# A nanobody against a Sinorhizobium BON domain protein

The target is a BON domain-containing protein from Sinorhizobium. The site of interest spans a helix, a neighbouring strand and the loop between them.

Target sequence: MSDTSNIFHVFPKKTKKRSEEPDIETAVTQALSSTGALDASYVFVTADGAEVTLAGWVHTRREIATAIDIACSVSGVRAVRNELSLD

The binder is a nanobody (VHH) of 120 residues.

Starting sequence: DVQLVESGGGLVQPGGSLRLSCAASGDIRSFDTLGWYRQAPGKQRELVATIARGDDINYADSVKGRFTISRDNAKNTVYLQMNSLRPEDTAVYYCNAQKQKTSNIVILYWGQGTLVTVSS

In silico complex, binder last:
Amino acid sequence: MSDTSNIFHVFPKKTKKRSEEPDIETAVTQALSSTGALDASYVFVTADGAEVTLAGWVHTRREIATAIDIACSVSGVRAVRNELSLD
Amino acid sequence: DVQLVESGGGLVQPGGSLRLSCAASGDIRSFDTLGWYRQAPGKQRELVATIARGDDINYADSVKGRFTISRDNAKNTVYLQMNSLRPEDTAVYYCNAQKQKTSNIVILYWGQGTLVTVSS
Repeated sequence: MSDTSNIFHVFPKKTKKRSEEPDIETAVTQALSSTGALDASYVFVTADGAEVTLAGWVHTRREIATAIDIACSVSGVRAVRNELSLD
Repeated sequence: DVQLVESGGGLVQPGGSLRLSCAASGDIRSFDTLGWYRQAPGKQRELVATIARGDDINYADSVKGRFTISRDNAKNTVYLQMNSLRPEDTAVYYCNAQKQKTSNIVILYWGQGTLVTVSS
């Protein structure tokens, strides 16, 4: 029995590839990185279908709002889950 | 289920005006944010204007001073008045509604879009 519970940070490759176009996770990550309106260095994006989760850390509450707005603008996103923390 | 239907798109000359309407099948006061986005061919969808609960309004820099978002709660309709139109405003315009489902989940509703073409 192991006491190292909750240390699961391996992100396996997704088993499904649809096309040449970037998946939603990649598209949101690129949109966040290209904005200039926030430091996205510690923002981690995951997607489950059309639901996008934003996790990690940003510097301000305004940056949280900005990150959500950017994720909402990406084609194919139908829900955004905010799990961002302030640094 | 909520449906959003845009109207008012069309062909217009540079410098002209158009008014877009977005009719909602439900009470628009139930949403936290209503807005307009646009997508030109081959480009990412981008924010144009939003109006939040309490009438907090935000515009993209490229449209400030030229576009005005408004709503009529009695008609369950959101408007986008577009003045001083430019060729770069050519896009499909989408109505958007956002509802906070939980403290950290936002649900998005989209219309089908209306085409605006600004050309001589």

Nothing here has been measured: the structures and all effects on binding are computed predictions. Numbering is sequential along each chain and follows no antibody scheme. Each step mutates the template, meaning the best design so far.

## The CDR3 strand and its neighbours

At the start, the binder's CDR3 lies along the target strand. Its Asn104, Val106 and Leu108 make backbone-to-backbone hydrogen bonds with target Asn82, Val80 and Arg78, respectively.

The first step changes isoleucine 105 to glycine and leucine 108 to methionine. Frankly, this mutant looks like a large setback for predicted binding. In the template, Ile105 rests against target Arg81, and Leu108 against target Cys72, Val77 and Arg78. The mutant cannot be placed reliably. Glycine may loosen the strand, but the two effects cannot be separated.

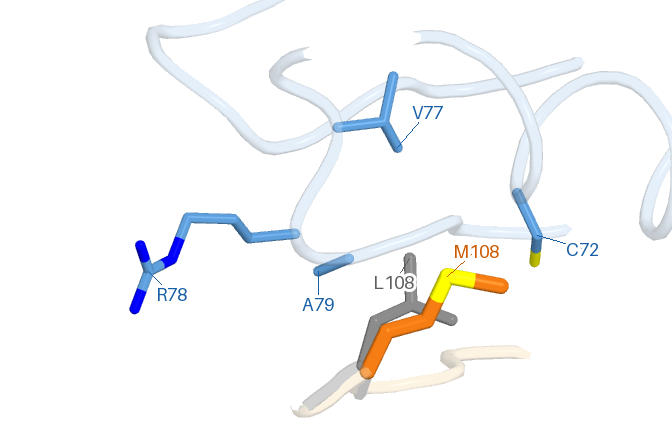
Leucine 108 to methionine, overlaid on the earlier pose near target Cys72, Val77, Arg78 and Ala79, with the old side chain gray, the new one orange and target residues blue. Here and below, any dashes link polar atoms that lie close in one sampled model; only those that persist from model to model count as bonds in the text.

If glutamine 98 to arginine and leucine 108 to tyrosine were made together, binding would probably stay about the same. Gln98 grazes target Cys72, and Arg98 only brushes target Ile68 and Asp69. Tyr108 keeps the backbone bond and the Cys72 contact, but trades packing against target Val77 and Arg78 for a hydrogen bond to Asp69. The pair is not kept.

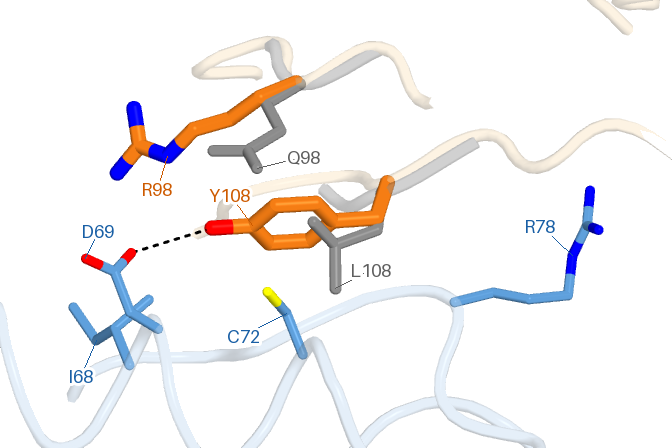
Glutamine 98 to arginine and leucine 108 to tyrosine near target Ile68, Asp69, Cys72 and Arg78, with the old binder overlaid on the new pose.

In the asparagine 104 to leucine variant, the predicted interaction is weakened. Asn104 pairs with the backbone of target Asn82, whereas the mutant has no dependable placement. Leucine could make the same backbone bond, so the small polar side chain probably matters too.

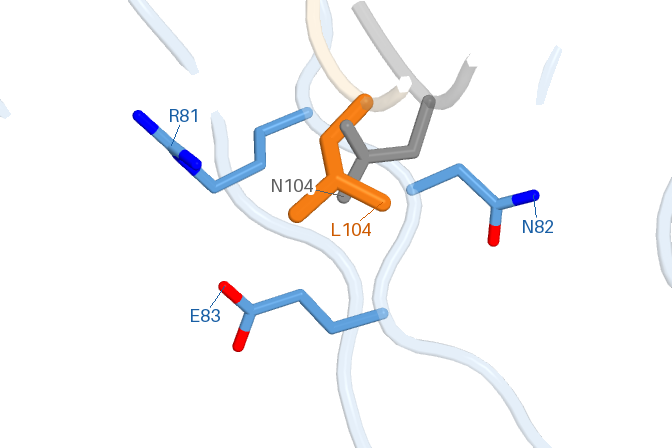
Asparagine 104 to leucine beside target Arg81, Asn82 and Glu83.

Isoleucine 105 to aspartate on the binder: predicted binding is far down against the template. The packing on target Arg81 gives way to an uncertain pose. Although aspartate might seem a natural partner for arginine, it favors strands less than isoleucine does and offers little nonpolar surface, which may explain the loss.

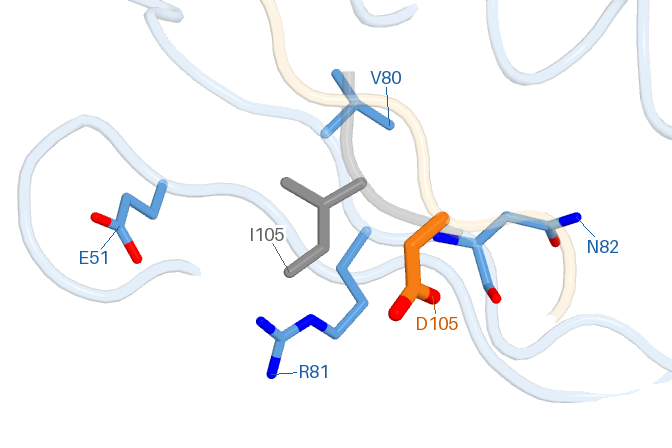
Isoleucine 105 to aspartate near target Glu51, Val80, Arg81 and Asn82.

Swapped into the template alone, glutamine 98 to arginine boosts predicted binding and is carried forward. Where glutamine hardly reaches target Cys72, arginine lies against it and forms a salt bridge with target Asp69. Its length and charge seem to suit this acidic spot on the helix. By inference, Tyr108 cancels this benefit in the earlier pair, perhaps by competing for Asp69.

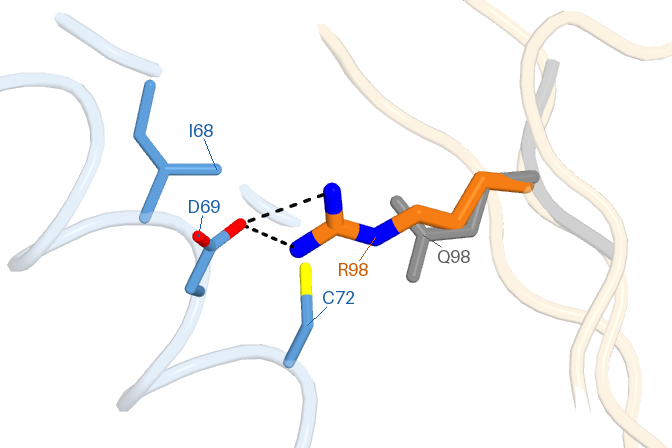
Glutamine 98 to arginine beside target Ile68, Asp69 and Cys72.

The valine 106 to tyrosine mutant looks like an improvement in the model and becomes the template. Both residues make the backbone bond to target Val80, and the contacts change elsewhere. Binder Tyr37 gains a hydrogen bond to the backbone of target Asp69 and packing against Cys72 and Ser73, while binder Asn104 loses its packing on target Asn82. The ring may help seat the framework against the helix.

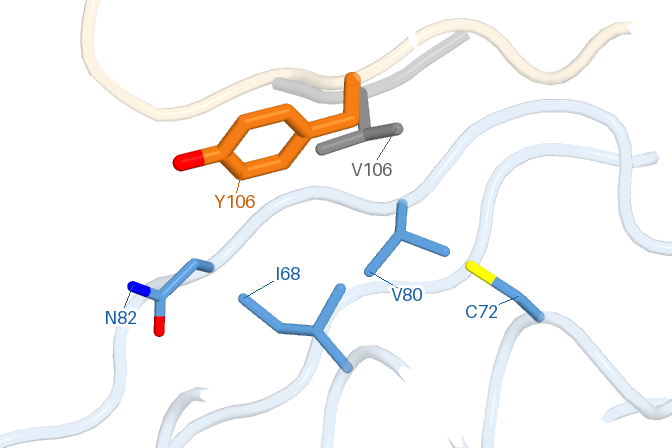
Valine 106 to tyrosine near target Ile68, Cys72, Val80 and Asn82.

If isoleucine 105 to tryptophan and leucine 108 to isoleucine were made, binding would probably be badly compromised. Trp105 reaches target Glu51 and Ala79 as well as Arg81, and Ile108 exchanges target Val77 for Ala79. Meanwhile binder Tyr37, Thr50 and Arg98 lose contacts with the helix. Reshaping the strand contact may pull the binder out of position, though neither mutation can be blamed alone.

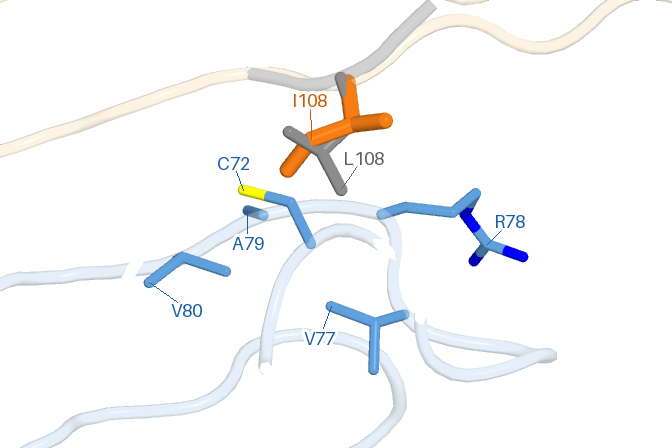
Leucine 108 to isoleucine among target Cys72 and Val77 through Val80.

In the tyrosine 106 to asparagine variant, the modelled interaction is greatly weakened. The backbone bond to target Val80 survives, but binder Arg98 comes away from target Ile68. That modest change hardly explains so large a drop, which suggests that the ring itself matters.

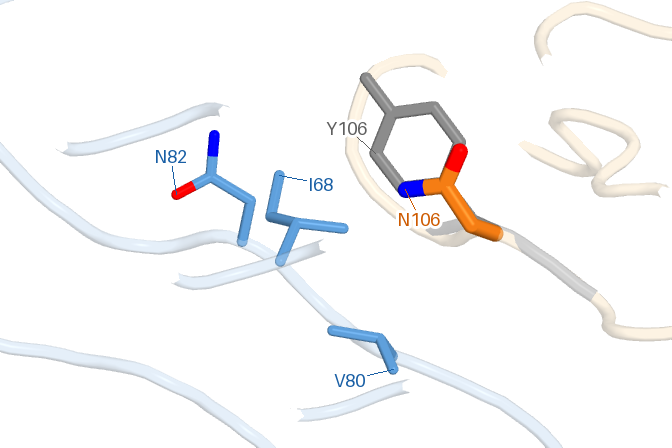
Tyrosine 106 to asparagine near target Ile68, Val80 and Asn82.

## The helix face and the strand beside it

Threonine 50 to arginine in the binder's CDR2: predicted binding is down against the template. Thr50 touches target Asp69 and hydrogen-bonds to it. Arg50 makes a salt bridge there instead, but binder Leu47 loses its Asp69 contact, and binder Tyr37 loses its hydrogen bond and its packing on target Cys72. With Arg98 already serving Asp69, another long cation probably crowds the site.

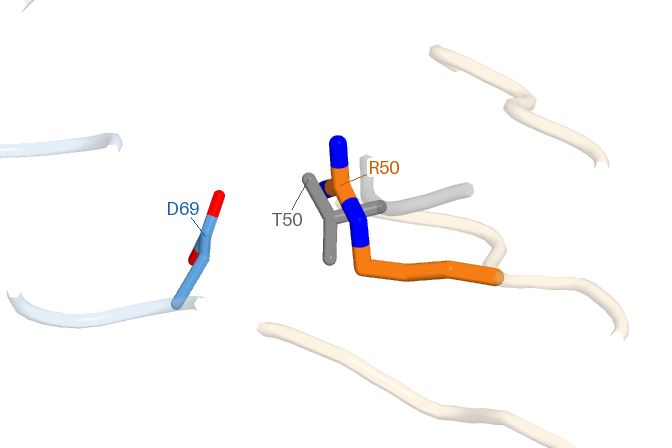
Threonine 50 to arginine beside target Asp69.

Swapped into the template, leucine 108 to proline impairs predicted binding. Proline still touches target Cys72 and Arg78, but loses Val77 and the backbone bond to Arg78, as expected of a residue with no amide hydrogen. Binder Thr50 and Asn58 also lose hydrogen bonds to target Asp69, and new packing elsewhere does not compensate.

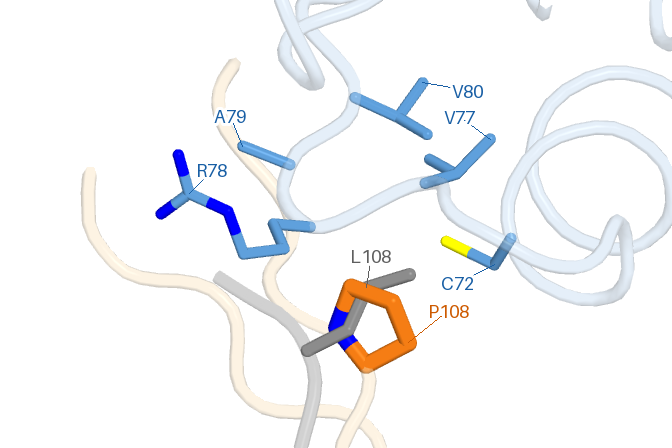
Leucine 108 to proline among target Cys72 and Val77 through Val80.

The isoleucine 105 to valine mutant looks like a gain in predicted binding and is kept. Both side chains lie against target Arg81, so the contacts do not explain the difference. Valine retains the branched, strand-favoring shape with a little less bulk.

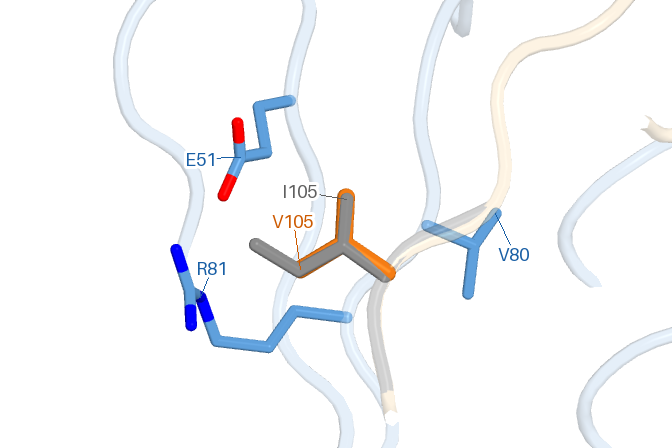
Isoleucine 105 to valine near target Glu51, Val80 and Arg81.

If threonine 50 to lysine and arginine 98 to tyrosine were made, binding would probably suffer severely. The salt bridge to target Asp69 moves from position 98 to Lys50. Tyr98 hydrogen-bonds to Asp69 and touches target Cys72, but lacks arginine's hold on Ile68. Binder Tyr37, Arg45 and Asn58 lose hydrogen bonds too. The placement of the charge seems to matter, although neither mutation is tested alone.

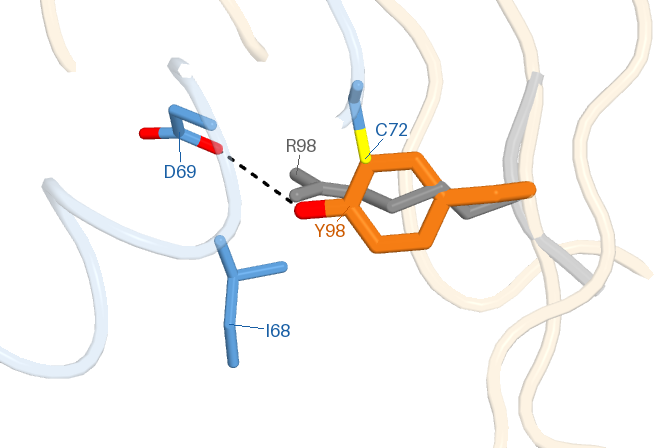
Arginine 98 to tyrosine near target Ile68, Asp69 and Cys72, with the old binder overlaid on the new pose.

## Along CDR3 and out to CDR2

In the variant with glutamine 100 to leucine and isoleucine 107 to glutamate, the predicted interaction is strengthened, and both mutations join the template. Position 100 has no lasting target contact before or after, and position 107 only skims target Arg78 and Ala79. Binder Tyr106, however, now settles against target Ile68. The effect may be indirect, and neither mutation can take sole credit.

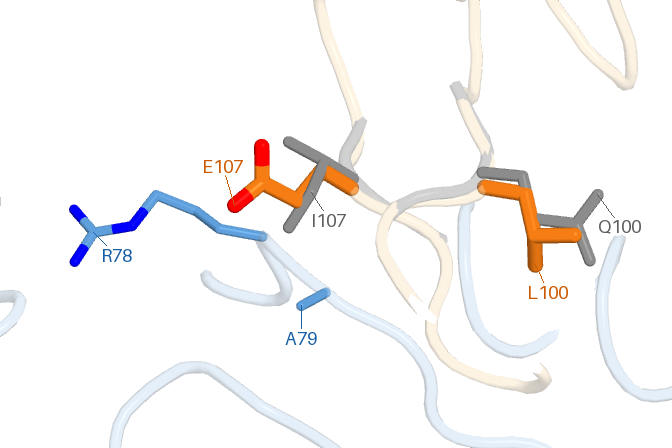
Glutamine 100 to leucine and isoleucine 107 to glutamate, with target Arg78 and Ala79.

Tyrosine 106 to isoleucine on the binder: computed binding is sharply down against the template. The backbone bond to target Val80 remains, but the Ile68 contact goes. Binder Tyr37 and Thr50 also lose their hydrogen bonds to target Asp69. Valine, asparagine and isoleucine all trail tyrosine here, which points to a need for a large ring more than for hydrophobicity or polarity alone.

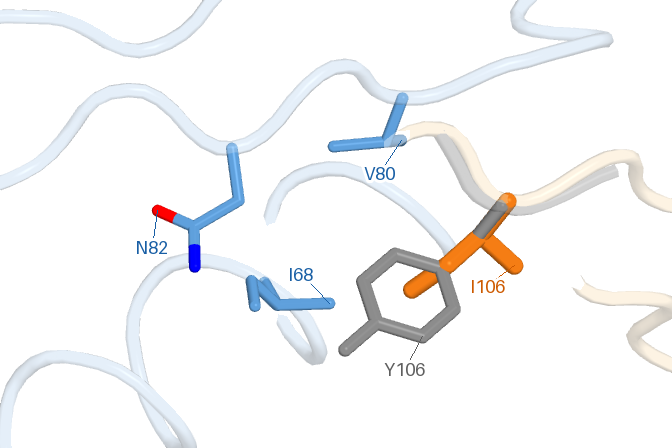
Tyrosine 106 to isoleucine near target Ile68, Val80 and Asn82.

Swapped into the template, isoleucine 57 to methionine does not appreciably alter predicted binding and is not kept. Ile57 has only a glancing contact with target Arg62, and Met57 has no persistent partner, so little seems to be at stake.

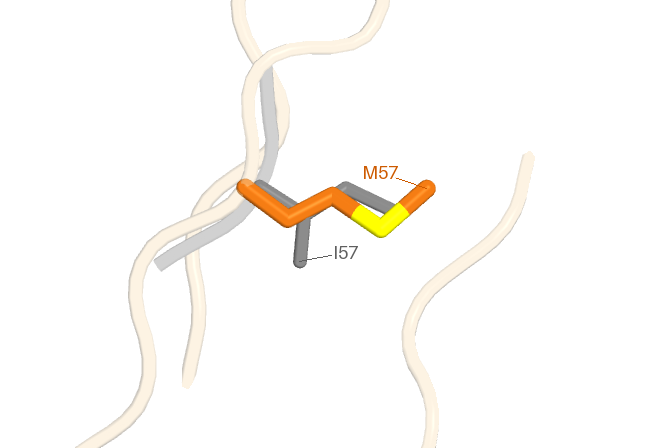
Isoleucine 57 to methionine, with no target residue near enough to draw.

The glutamate 107 to serine mutant looks like a wash in the model, so Glu107 stays. Serine still brushes target Arg78 but no longer Ala79. This argues against an important charge attraction between Glu107 and Arg78.

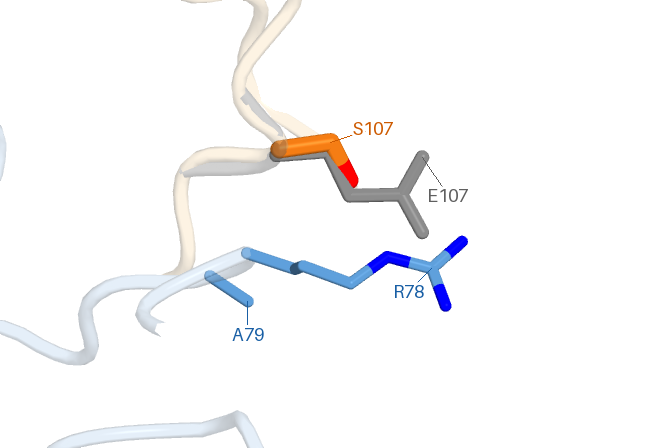
Glutamate 107 to serine beside target Arg78 and Ala79.

If isoleucine 57 to threonine were made, binding would probably be much the same. The backbone of Thr57 hydrogen-bonds to target Arg62, replacing a faint contact. Such a peripheral bond may gain little over bonding to water, and the template is unchanged.

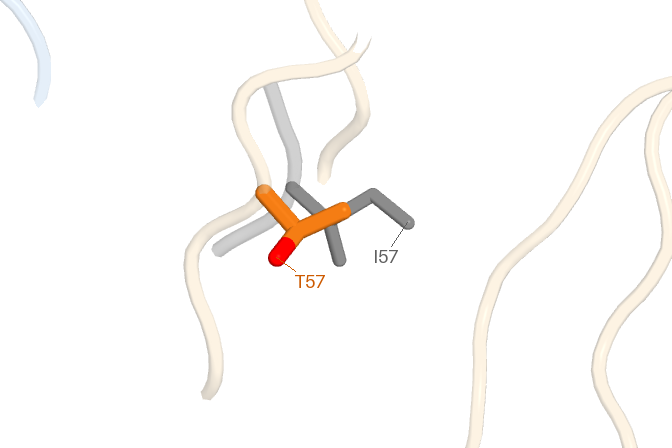
Isoleucine 57 to threonine, with no target residue near enough to draw.

## The whole interface

The best design carries glutamine 98 to arginine, glutamine 100 to leucine, isoleucine 105 to valine, valine 106 to tyrosine and isoleucine 107 to glutamate. Its predicted binding is far better than that of the starting design, and its interface is modelled with confidence.

Final sequence: DVQLVESGGGLVQPGGSLRLSCAASGDIRSFDTLGWYRQAPGKQRELVATIARGDDINYADSVKGRFTISRDNAKNTVYLQMNSLRPEDTAVYYCNARKLKTSNVYELYWGQGTLVTVSS

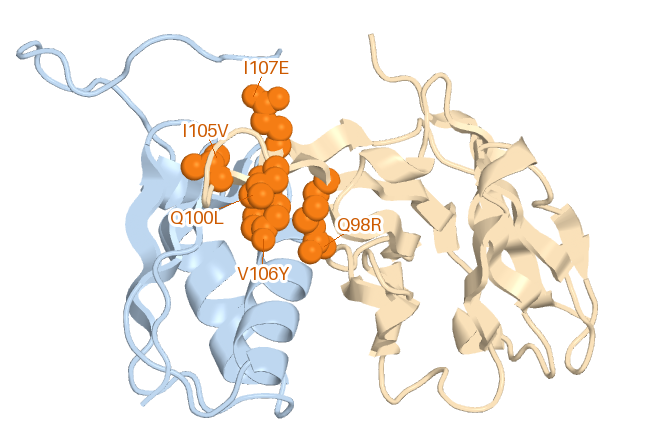
The final complex, with the target pale blue, the binder pale orange and side chains that differ from the start as orange spheres.

Along the target strand, the predictions favor backbone pairing through binder positions 104, 106 and 108. They prefer asparagine to leucine at 104, a compact branched valine at 105 against target Arg81, tyrosine at 106 against target Ile68, and leucine at 108 against target Cys72 and Val77.

On the helix, they favor arginine at binder position 98, bridging to target Asp69, with binder Tyr37, Leu47, Thr50 and Asn58 gathered around the same residue. Binder positions 57 and 107 tolerate the substitutions tried. The predictions argue against aspartate at 105, smaller nonaromatic residues at 106, proline at 108 and a long cation at 50. More generally, they disfavor gaining a new contact at the expense of the network around target Asp69.